# A nanobody against acylphosphatase, mutant by mutant

The target was an acylphosphatase from Bacillaceae.

Target sequence: MKRYHVEVHGNVQGVGFRQFTQSEAVKHNIHGWVRNKSNGVVEIEAEGTPQDMDHFLVAVQEGSPFSTVERLETSDLDSVDHNESFDVRF

Starting nanobody sequence (each chain is numbered sequentially): EVQLVESGGGLVQPGRSLTLSCAASGFTISGRIVGWYRQAPGKQRELVAAIKRGDPGYADSVKGRFTISRDNAKNSIYLQMNSLRPEDTALYYCAITVPGRGTSYTWENKTYWGQGTQVTVSS

A model of the two together, with the target as the first chain:
């Protein structure tokens, strides 16, 4: 299993990005959550198999139809808080 | 080496139409993220329309009026702008985004920009 904290930089808030991320996470069997940070970053915690995680991060890098993703920053986590789901947090 | 050349801008009256074109060279657009951005004086550049994974998306301010399309055979991207308004006045740029990897901990998109074509909507 891979477990990542991800920060998404770009024009990524107010453009349907959290719902897009949730949809892609379900599609790729990723558990975790996504939220908007006050500094304009979208923050993700994600858990999944290495292959599912790679597919998920490619999708996140491309972003929702109206977003502009400039950069993803990842770091490893020991655990991800979830109930076998992927949630939008506020 | 990569060049994007926009054309089709001009001065038009409100309610009229324009078609912007973007010819790409040194790089194929097939399979890439393509889009149109605009920048009004004193404002930040904003996304107007993009095609990602074959799915077009639009800013709320232009939905129903603008249509993005691409022609992979001509390596070209288009923006059909109908029912133009004074607030559509801006320098319009086409853009191609290539996903990439920065470091083992970062994923970075590289965006190539044209020089822009001016659209002015005025009485």
């Amino acid at each position: 299993m891979k477990r990542y904290h991800v920060e998404v930089h770009g024009n990524v808030q107010g453009v349907g990005f959290r719902q897009f991320t949730q949809s892609e996470a379900v599609k790729h069997n990723i558990h975790g959550w996504v939220r908007n940070k006050s500094n304009g970053v979208v923050e993700i915690e994600a858990e999944g198999t290495p292959q599912d995680m790679d597919h998920f991060l490619v999708a996140v890098q491309e972003g929702s139809p109206f977003s502009t993703v400039e950069r993803l920053e990842t770091s490893d986590l020991d655990s991800v808080d979830h109930n076998e789901s992927f949630d939008v947090r506020f | 080496e990569v060049q994007l050349v926009e054309s089709g801008g001009g001065l038009v009256q409100p309610g009229r139409s324009l078609t912007l074109s973007c010819a790409a060279s040194g790089f194929t657009i097939s399979g890439r993220i393509v889009g149109w951005y605009r920048q009004a004086p004193g404002k930040q550049r904003e996304l107007v329309a993009a095609i990602k994974r074959g799915d077009p998306g639009y800013a709320d301010s232009v939905k129903g009026r603008f249509t993005i399309s691409r022609d992979n055979a001509k390596n070209s991207i288009y923006l059909q702008m109908n029912s133009l308004r004074p607030e559509d006045t801006a320098l319009y740029y086409c853009a191609i985004t290539v996903p990439g990897r920065g470091t083992s901990y970062t994923w970075e998109n590289k965006t190539y920009w044209g020089q822009g074509t001016q659209v002015t909507v005025s009485s």

The structures and binding effects described here, however plausible, were computed rather than measured.

## Mutant 1: R to N at position 53

With R to N at position 53, in the binder's CDR2 loop, predicted affinity was compromised. R53 had rested against target E62 and formed a salt bridge with it, although it also lay near the like charge of target K27. The mutant could not be placed reliably on the target, so its contacts were unknown. A neutral asparagine cannot form a salt bridge, which suggested that the attraction to E62 outweighed any repulsion from K27. The starting design remained the current lead.

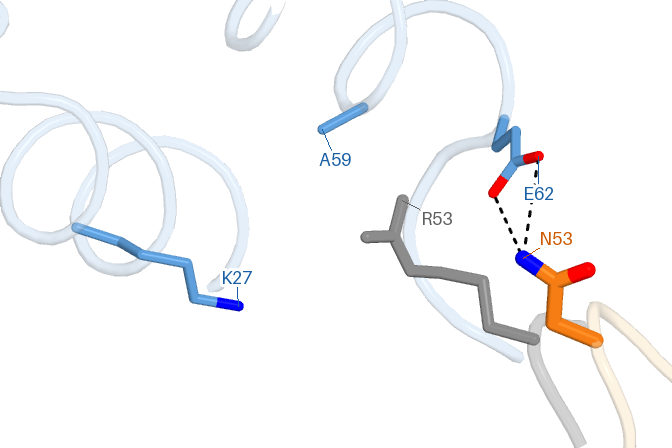
R to N at position 53, with the old side chain gray, the new one orange, and target K27, A59 and E62 blue. Dashes in these pictures mark polar contacts in a single prediction; the description keeps to bonds found in a majority of the models.

## Mutant 2: K to T at position 52

K to T at position 52, also in CDR2, was evaluated for its effect on binding, and the prediction was unfavorable. K52 had hydrogen-bonded to the backbone of target E62, S64 and S67 and to the S67 side chain, while lying against S64 and P65. No dependable binding geometry emerged for the mutant. Lysine carries several hydrogen-bond donors at the tip of a long chain, and threonine was probably too short to replace them. K52 was retained.

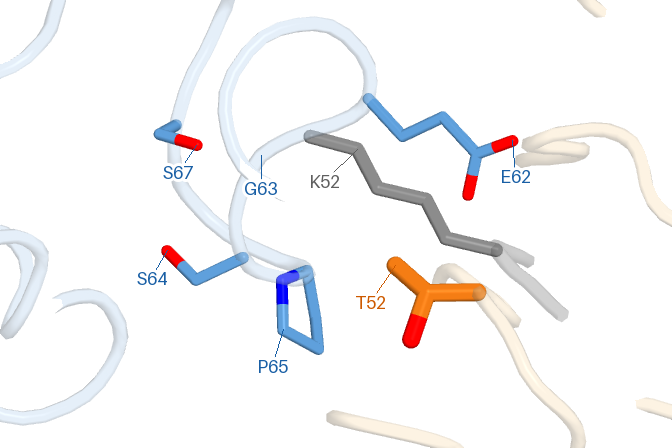
K to T at position 52, beside target E62, G63, S64, P65 and S67.

## Mutant 3: N to K at position 109

The mutant with N to K at position 109, in CDR3, underperformed the current lead in predicted binding. N109 had made hydrogen bonds to the backbone of target Q61 and V69 and to the Q61 side chain, and its own backbone had paired with that of E70. The mutant's position on the target was uncertain. Asparagine's compact amide can both donate and accept hydrogen bonds, whereas lysine is longer and only donates, so it probably fitted this network poorly. The swap was dropped.

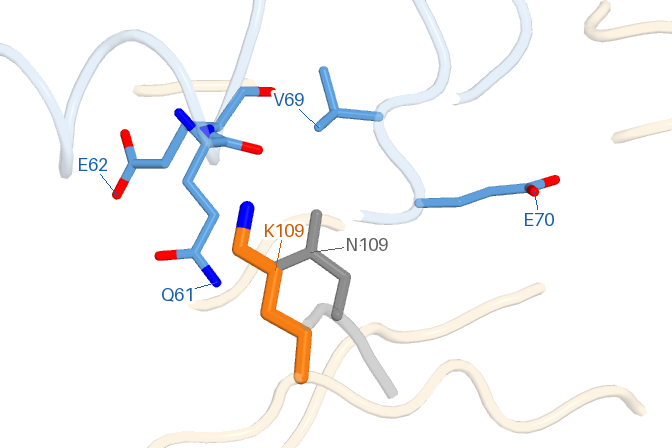
N to K at position 109, laid onto the earlier design's pose, with target Q61, E62, V69 and E70.

## Mutant 4: G to S at position 100 and W to R at position 107

With G to S at position 100 and W to R at position 107, both in CDR3, predicted affinity improved. The backbone of G100 had hydrogen-bonded to target Q61, while S100 made no lasting contact. W107 had lain against target L57, V58, Q61 and L72. R107 gave up V58, kept the others and the backbone pairing with L72, and added a salt bridge to target D54.

Arginine can lay its hydrocarbon stem along a nonpolar patch while its charged tip reaches an acid nearby. That was a plausible source of the gain, but the swaps came together, so neither could take sole credit. Both were carried forward in the new lead.

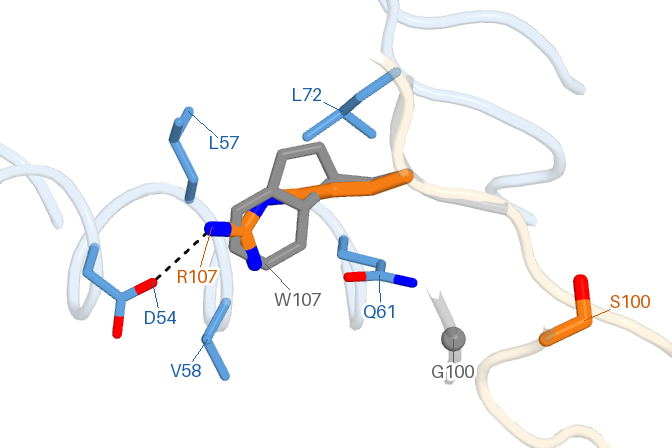
W to R at position 107 and G to S at position 100, with target D54, L57, V58, Q61 and L72.

## Mutant 5: D to G at position 55

D to G at position 55, in CDR2, was assessed for binding, and the computed call was favorable. Neither residue held a steady contact with the target, but nearby binder R53 gained a backbone hydrogen bond to target E62. Glycine's flexibility may have let the loop settle differently, or removing a negative charge may have eased the approach to an acidic surface. This mutant became the current lead.

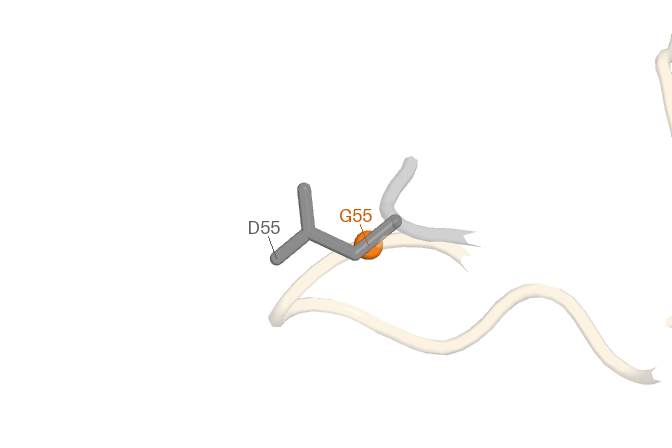
D to G at position 55, with no target residue close enough to be drawn.

## Mutant 6: Y to I at position 58

In modelled binding, the mutant with Y to I at position 58 paralleled the current lead. Both side chains at this CDR2 position only grazed target F66, so the aromatic ring apparently offered little that isoleucine could not. The lead kept Y58.

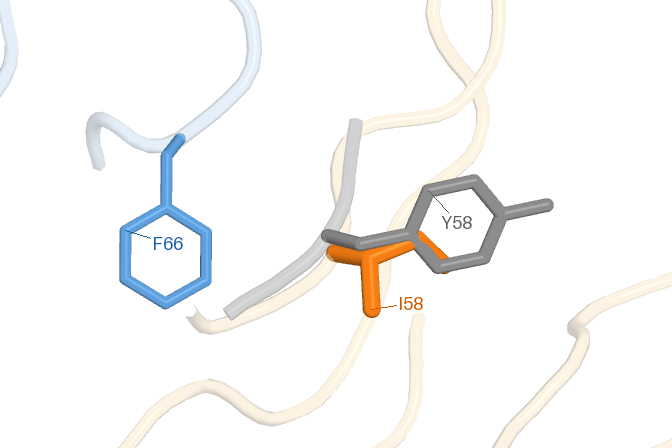
Y to I at position 58, near target F66.

## Mutant 7: N to Y at position 109

Predicted affinity for N to Y at position 109 was severely compromised. In the current lead, N109 nestled against target Q61 and maintained its hydrogen bonds with Q61, V69 and E70. The tyrosine mutant yielded no trustworthy model of the complex. Its large ring probably could not fit where a small amide had reached the target's backbone, and the swap was discarded.

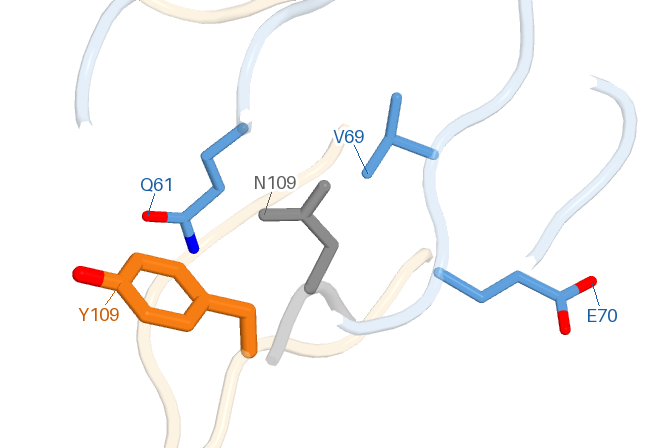
N to Y at position 109, superimposed on the earlier design's pose, with target Q61, V69 and E70.

## Mutant 8: T to L at position 106

T to L at position 106, in CDR3, was evaluated, and its predicted effect on binding was neutral. T106 had only brushed target L72. Leucine leaned against target R71, but neighboring binder Y105 lost a backbone hydrogen bond to target T74. The gain and loss may have offset each other, a reminder to look beyond the swapped residue. The current lead was unchanged.

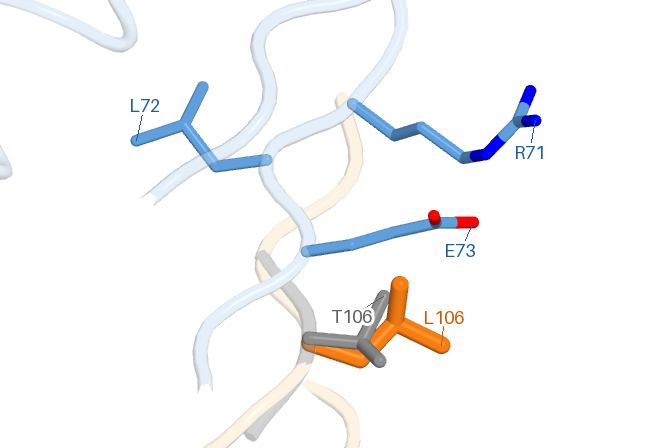
T to L at position 106, alongside target R71, L72 and E73.

## Mutant 9: N to V at position 109

The mutant with N to V at position 109 fell far below the current lead in predicted binding. No reliable arrangement on the target was found for it. Valine is close to asparagine in size, but it is branched near the backbone and has no polar group to bond with target Q61 and V69. Taken with lysine and tyrosine, it suggested that excess bulk was not the whole problem and that the amide itself mattered. N109 stayed.

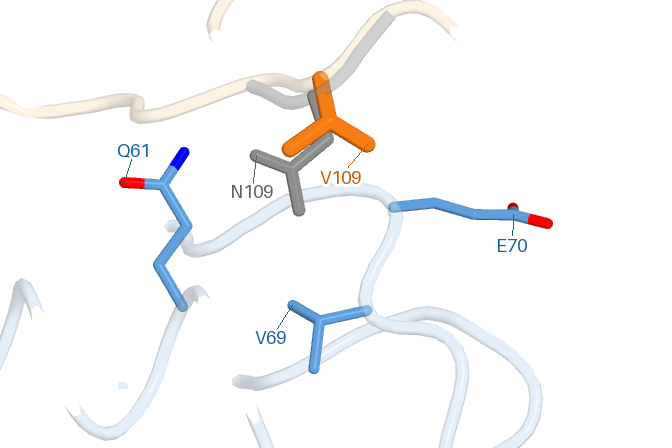
N to V at position 109, with target Q61, V69 and E70.

## Mutant 10: G to S at position 54

For G to S at position 54, in CDR2, computed affinity improved. Glycine had made no persistent contact. Serine settled against target F20 and P65 and hydrogen-bonded to the backbone of target G63. It seemed small enough to fit between helix and loop while bringing a hydroxyl to an available backbone partner. The swap joined the current lead.

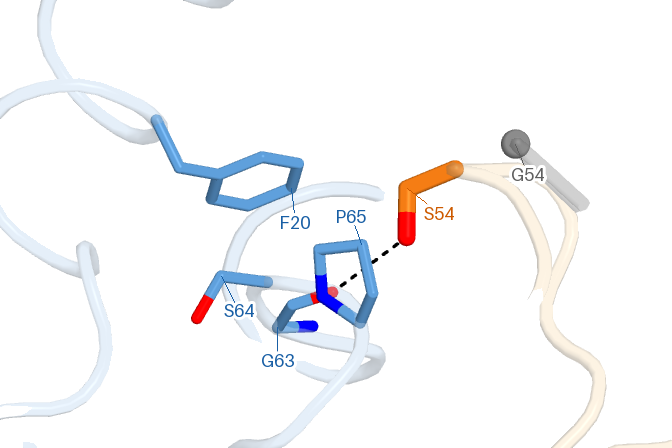
G to S at position 54, among target F20, G63, S64 and P65.

## Mutant 11: S to P at position 104

S to P at position 104, in CDR3, was assessed for binding, and the prediction was neutral. Serine and proline alike had only glancing contact with target T74. Proline restricts the backbone, but the loop appeared to tolerate that without benefiting from it. The swap was not carried forward.

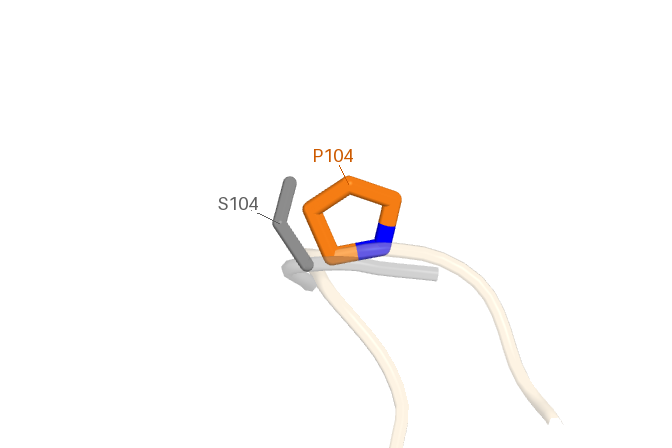
S to P at position 104, with no target residue near enough to appear.

## Mutant 12: R to K at position 107

The mutant with R to K at position 107 underperformed the current lead in modelled binding. Lysine preserved the contacts with target Q61 and L72, including the backbone pairing, but lost the salt bridge to target D54 and the packing against L57. Binder T106 picked up a contact with target R71, evidently too little to compensate. Positive charge alone therefore seemed insufficient, and arginine's longer reach and broad, flat tip probably mattered. R107 was kept.

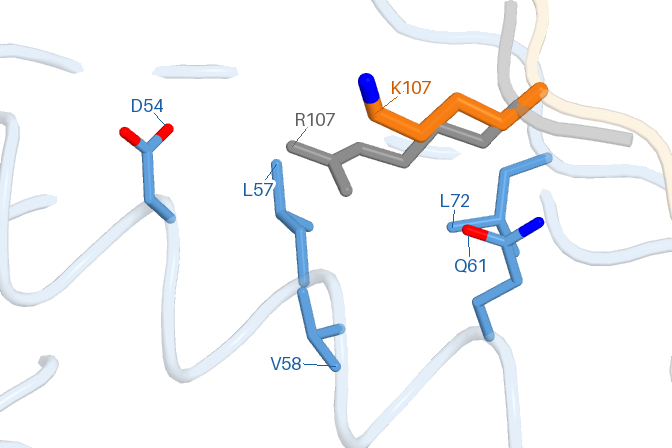
R to K at position 107, with target D54, L57, V58, Q61 and L72.

## Mutant 13: G to K at position 55 and E to D at position 108

With G to K at position 55 and E to D at position 108, predicted affinity was compromised. In CDR3, D108 reproduced the glutamate's backbone hydrogen bond to target Q61 and its contact with R71. In CDR2, G55 had skimmed target P65, while K55 found no stable partner. Binder R53 gained a salt bridge to target E24 but lost its backbone hydrogen bond to E62, and binder S54 came away from P65.

These shifts hinted at a disturbed CDR2 loop, although a cost from shortening residue 108 could not be excluded. Neither swap was adopted.

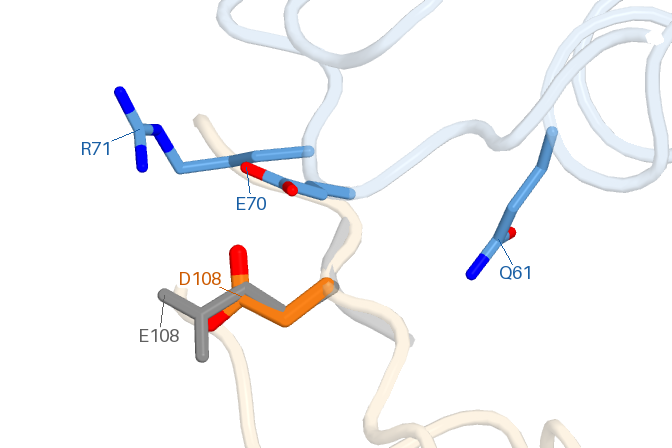
E to D at position 108, beside target Q61, E70 and R71.

## Mutant 14: P to T at position 56

P to T at position 56, in CDR2, was evaluated for binding, and the computed call was favorable. Both residues made only marginal contact with target P65, so the contacts did not explain the result. Relief of proline's backbone constraint was one untested possibility. The mutant became the current lead.

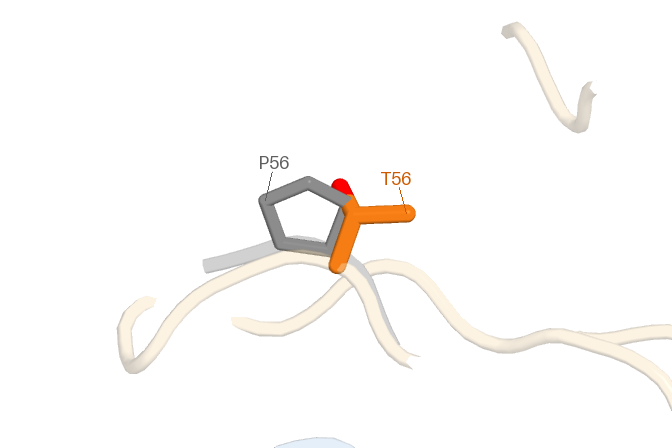
P to T at position 56, with no target residue within drawing distance.

## Mutant 15: Y to S at position 105 and R to W at position 107

The mutant with Y to S at position 105 and R to W at position 107 trailed the current lead in predicted binding. S105 kept the backbone hydrogen bonds that tyrosine had made with target T74. W107 regained contact with target V58 and held on to L57, Q61 and L72, but the salt bridge to target D54 disappeared. This agreed with mutants 4 and 12 in suggesting that the bridge was valuable, though removing the tyrosine ring may also have contributed. Both swaps were set aside.

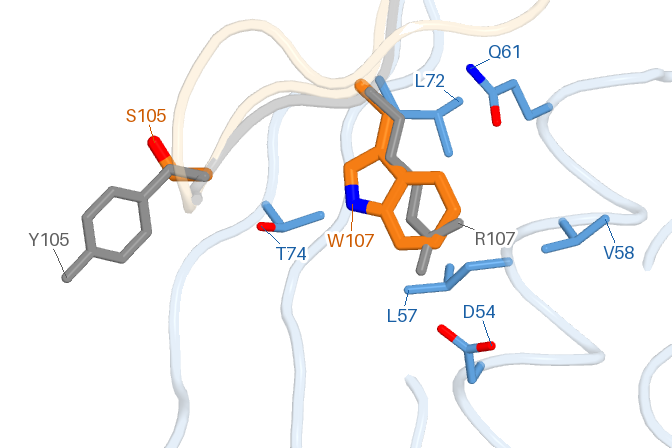
R to W at position 107 and Y to S at position 105, with target D54, L57, V58, Q61, L72 and T74.

## Mutant 16: G to D at position 102

Predicted affinity for G to D at position 102, in CDR3, was essentially unaltered. Neither residue engaged the target consistently, so the added charge probably faced solvent. Binder Y105 lost a backbone hydrogen bond to target T74, as it had in mutant 8, and the two neutral results suggested that this particular bond counted for little. The lead kept G102.

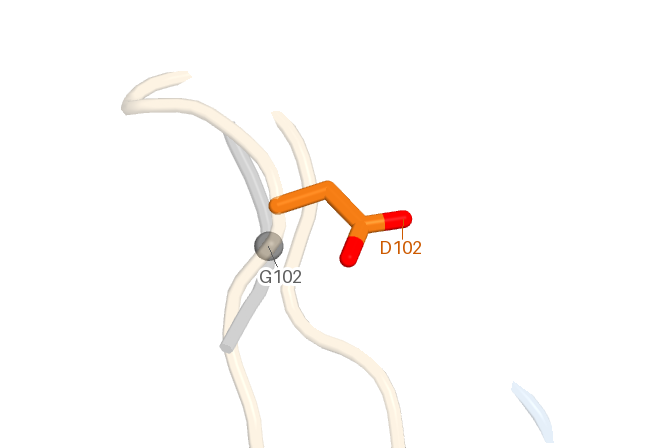
G to D at position 102, with no target residue close enough to show.

## Mutant 17: K to N at position 52

K to N at position 52 was evaluated for its effect on binding, and the prediction was strongly unfavorable. Asparagine touched target E62 and P65 and hydrogen-bonded to the backbone of G63, but lysine's hydrogen bonds to E62, S64 and S67 were gone. Binder S54 also lost its own bond to G63. As with threonine, a shorter, neutral side chain seemed unable to replace lysine's charged tip in this target loop. The current lead stood.

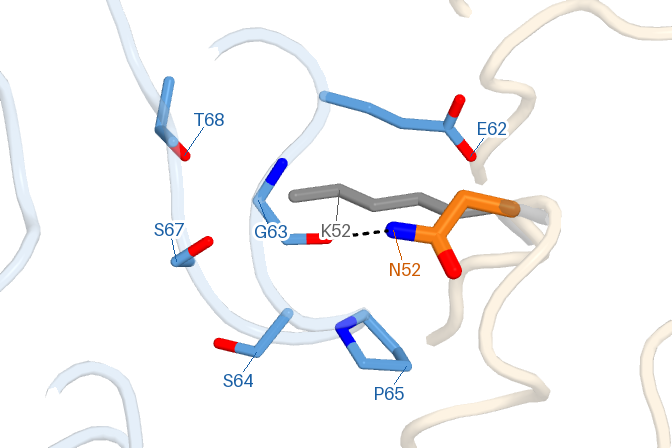
K to N at position 52, with target E62, G63, S64, P65, S67 and T68.

## The best design and what the target wants

Mutant 14 was the best of the series, with predicted binding far better than that of the start. It carried G to S at position 54, D to G at position 55, P to T at position 56, G to S at position 100 and W to R at position 107, and its interface was modelled with confidence.

Final sequence: EVQLVESGGGLVQPGRSLTLSCAASGFTISGRIVGWYRQAPGKQRELVAAIKRSGTGYADSVKGRFTISRDNAKNSIYLQMNSLRPEDTALYYCAITVPSRGTSYTRENKTYWGQGTQVTVSS

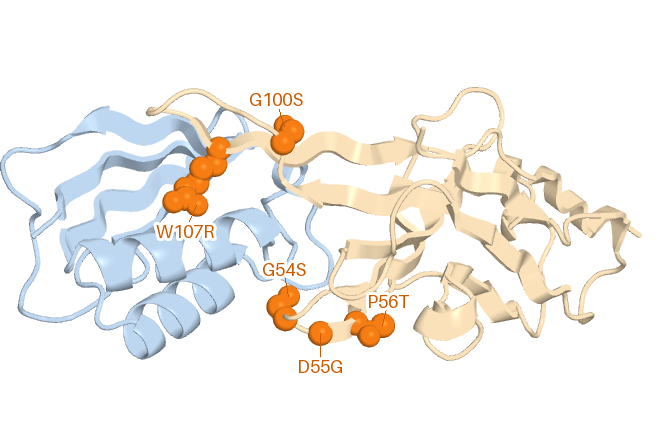
The whole final complex, with the target pale blue, the binder pale orange, and side chains that differ from the start as orange spheres.

In CDR2, the predictions favored polar side chains matched to the target stretch from E62 to S67: a long lysine at 52 to reach the backbone, an arginine at 53 to pair with E62, and a small serine at 54 to bond with G63 beside F20 and P65. Glycine at 55 and threonine at 56 were also preferred, perhaps through loop shape.

In CDR3, they favored an arginine at 107 that spanned target L57 and L72 and reached D54, and an asparagine at 109 to bond with Q61 and V69. The backbones of binder residues 105, 107 and 109 paired with the target strand at T74, L72 and E70. Elsewhere, binder I33 met target E62, Y37 bonded to T68, and binder L47 and A59 lay against target F66, though none of these was varied.

Binder positions 58, 102, 104 and 106 tolerated the swaps tried without gain. The changes to avoid, according to the predictions, were putting a shorter, neutral residue at 52 or 53, treating lysine as equivalent to arginine at 107, and replacing the amide at 109 with a charged, aromatic or nonpolar group.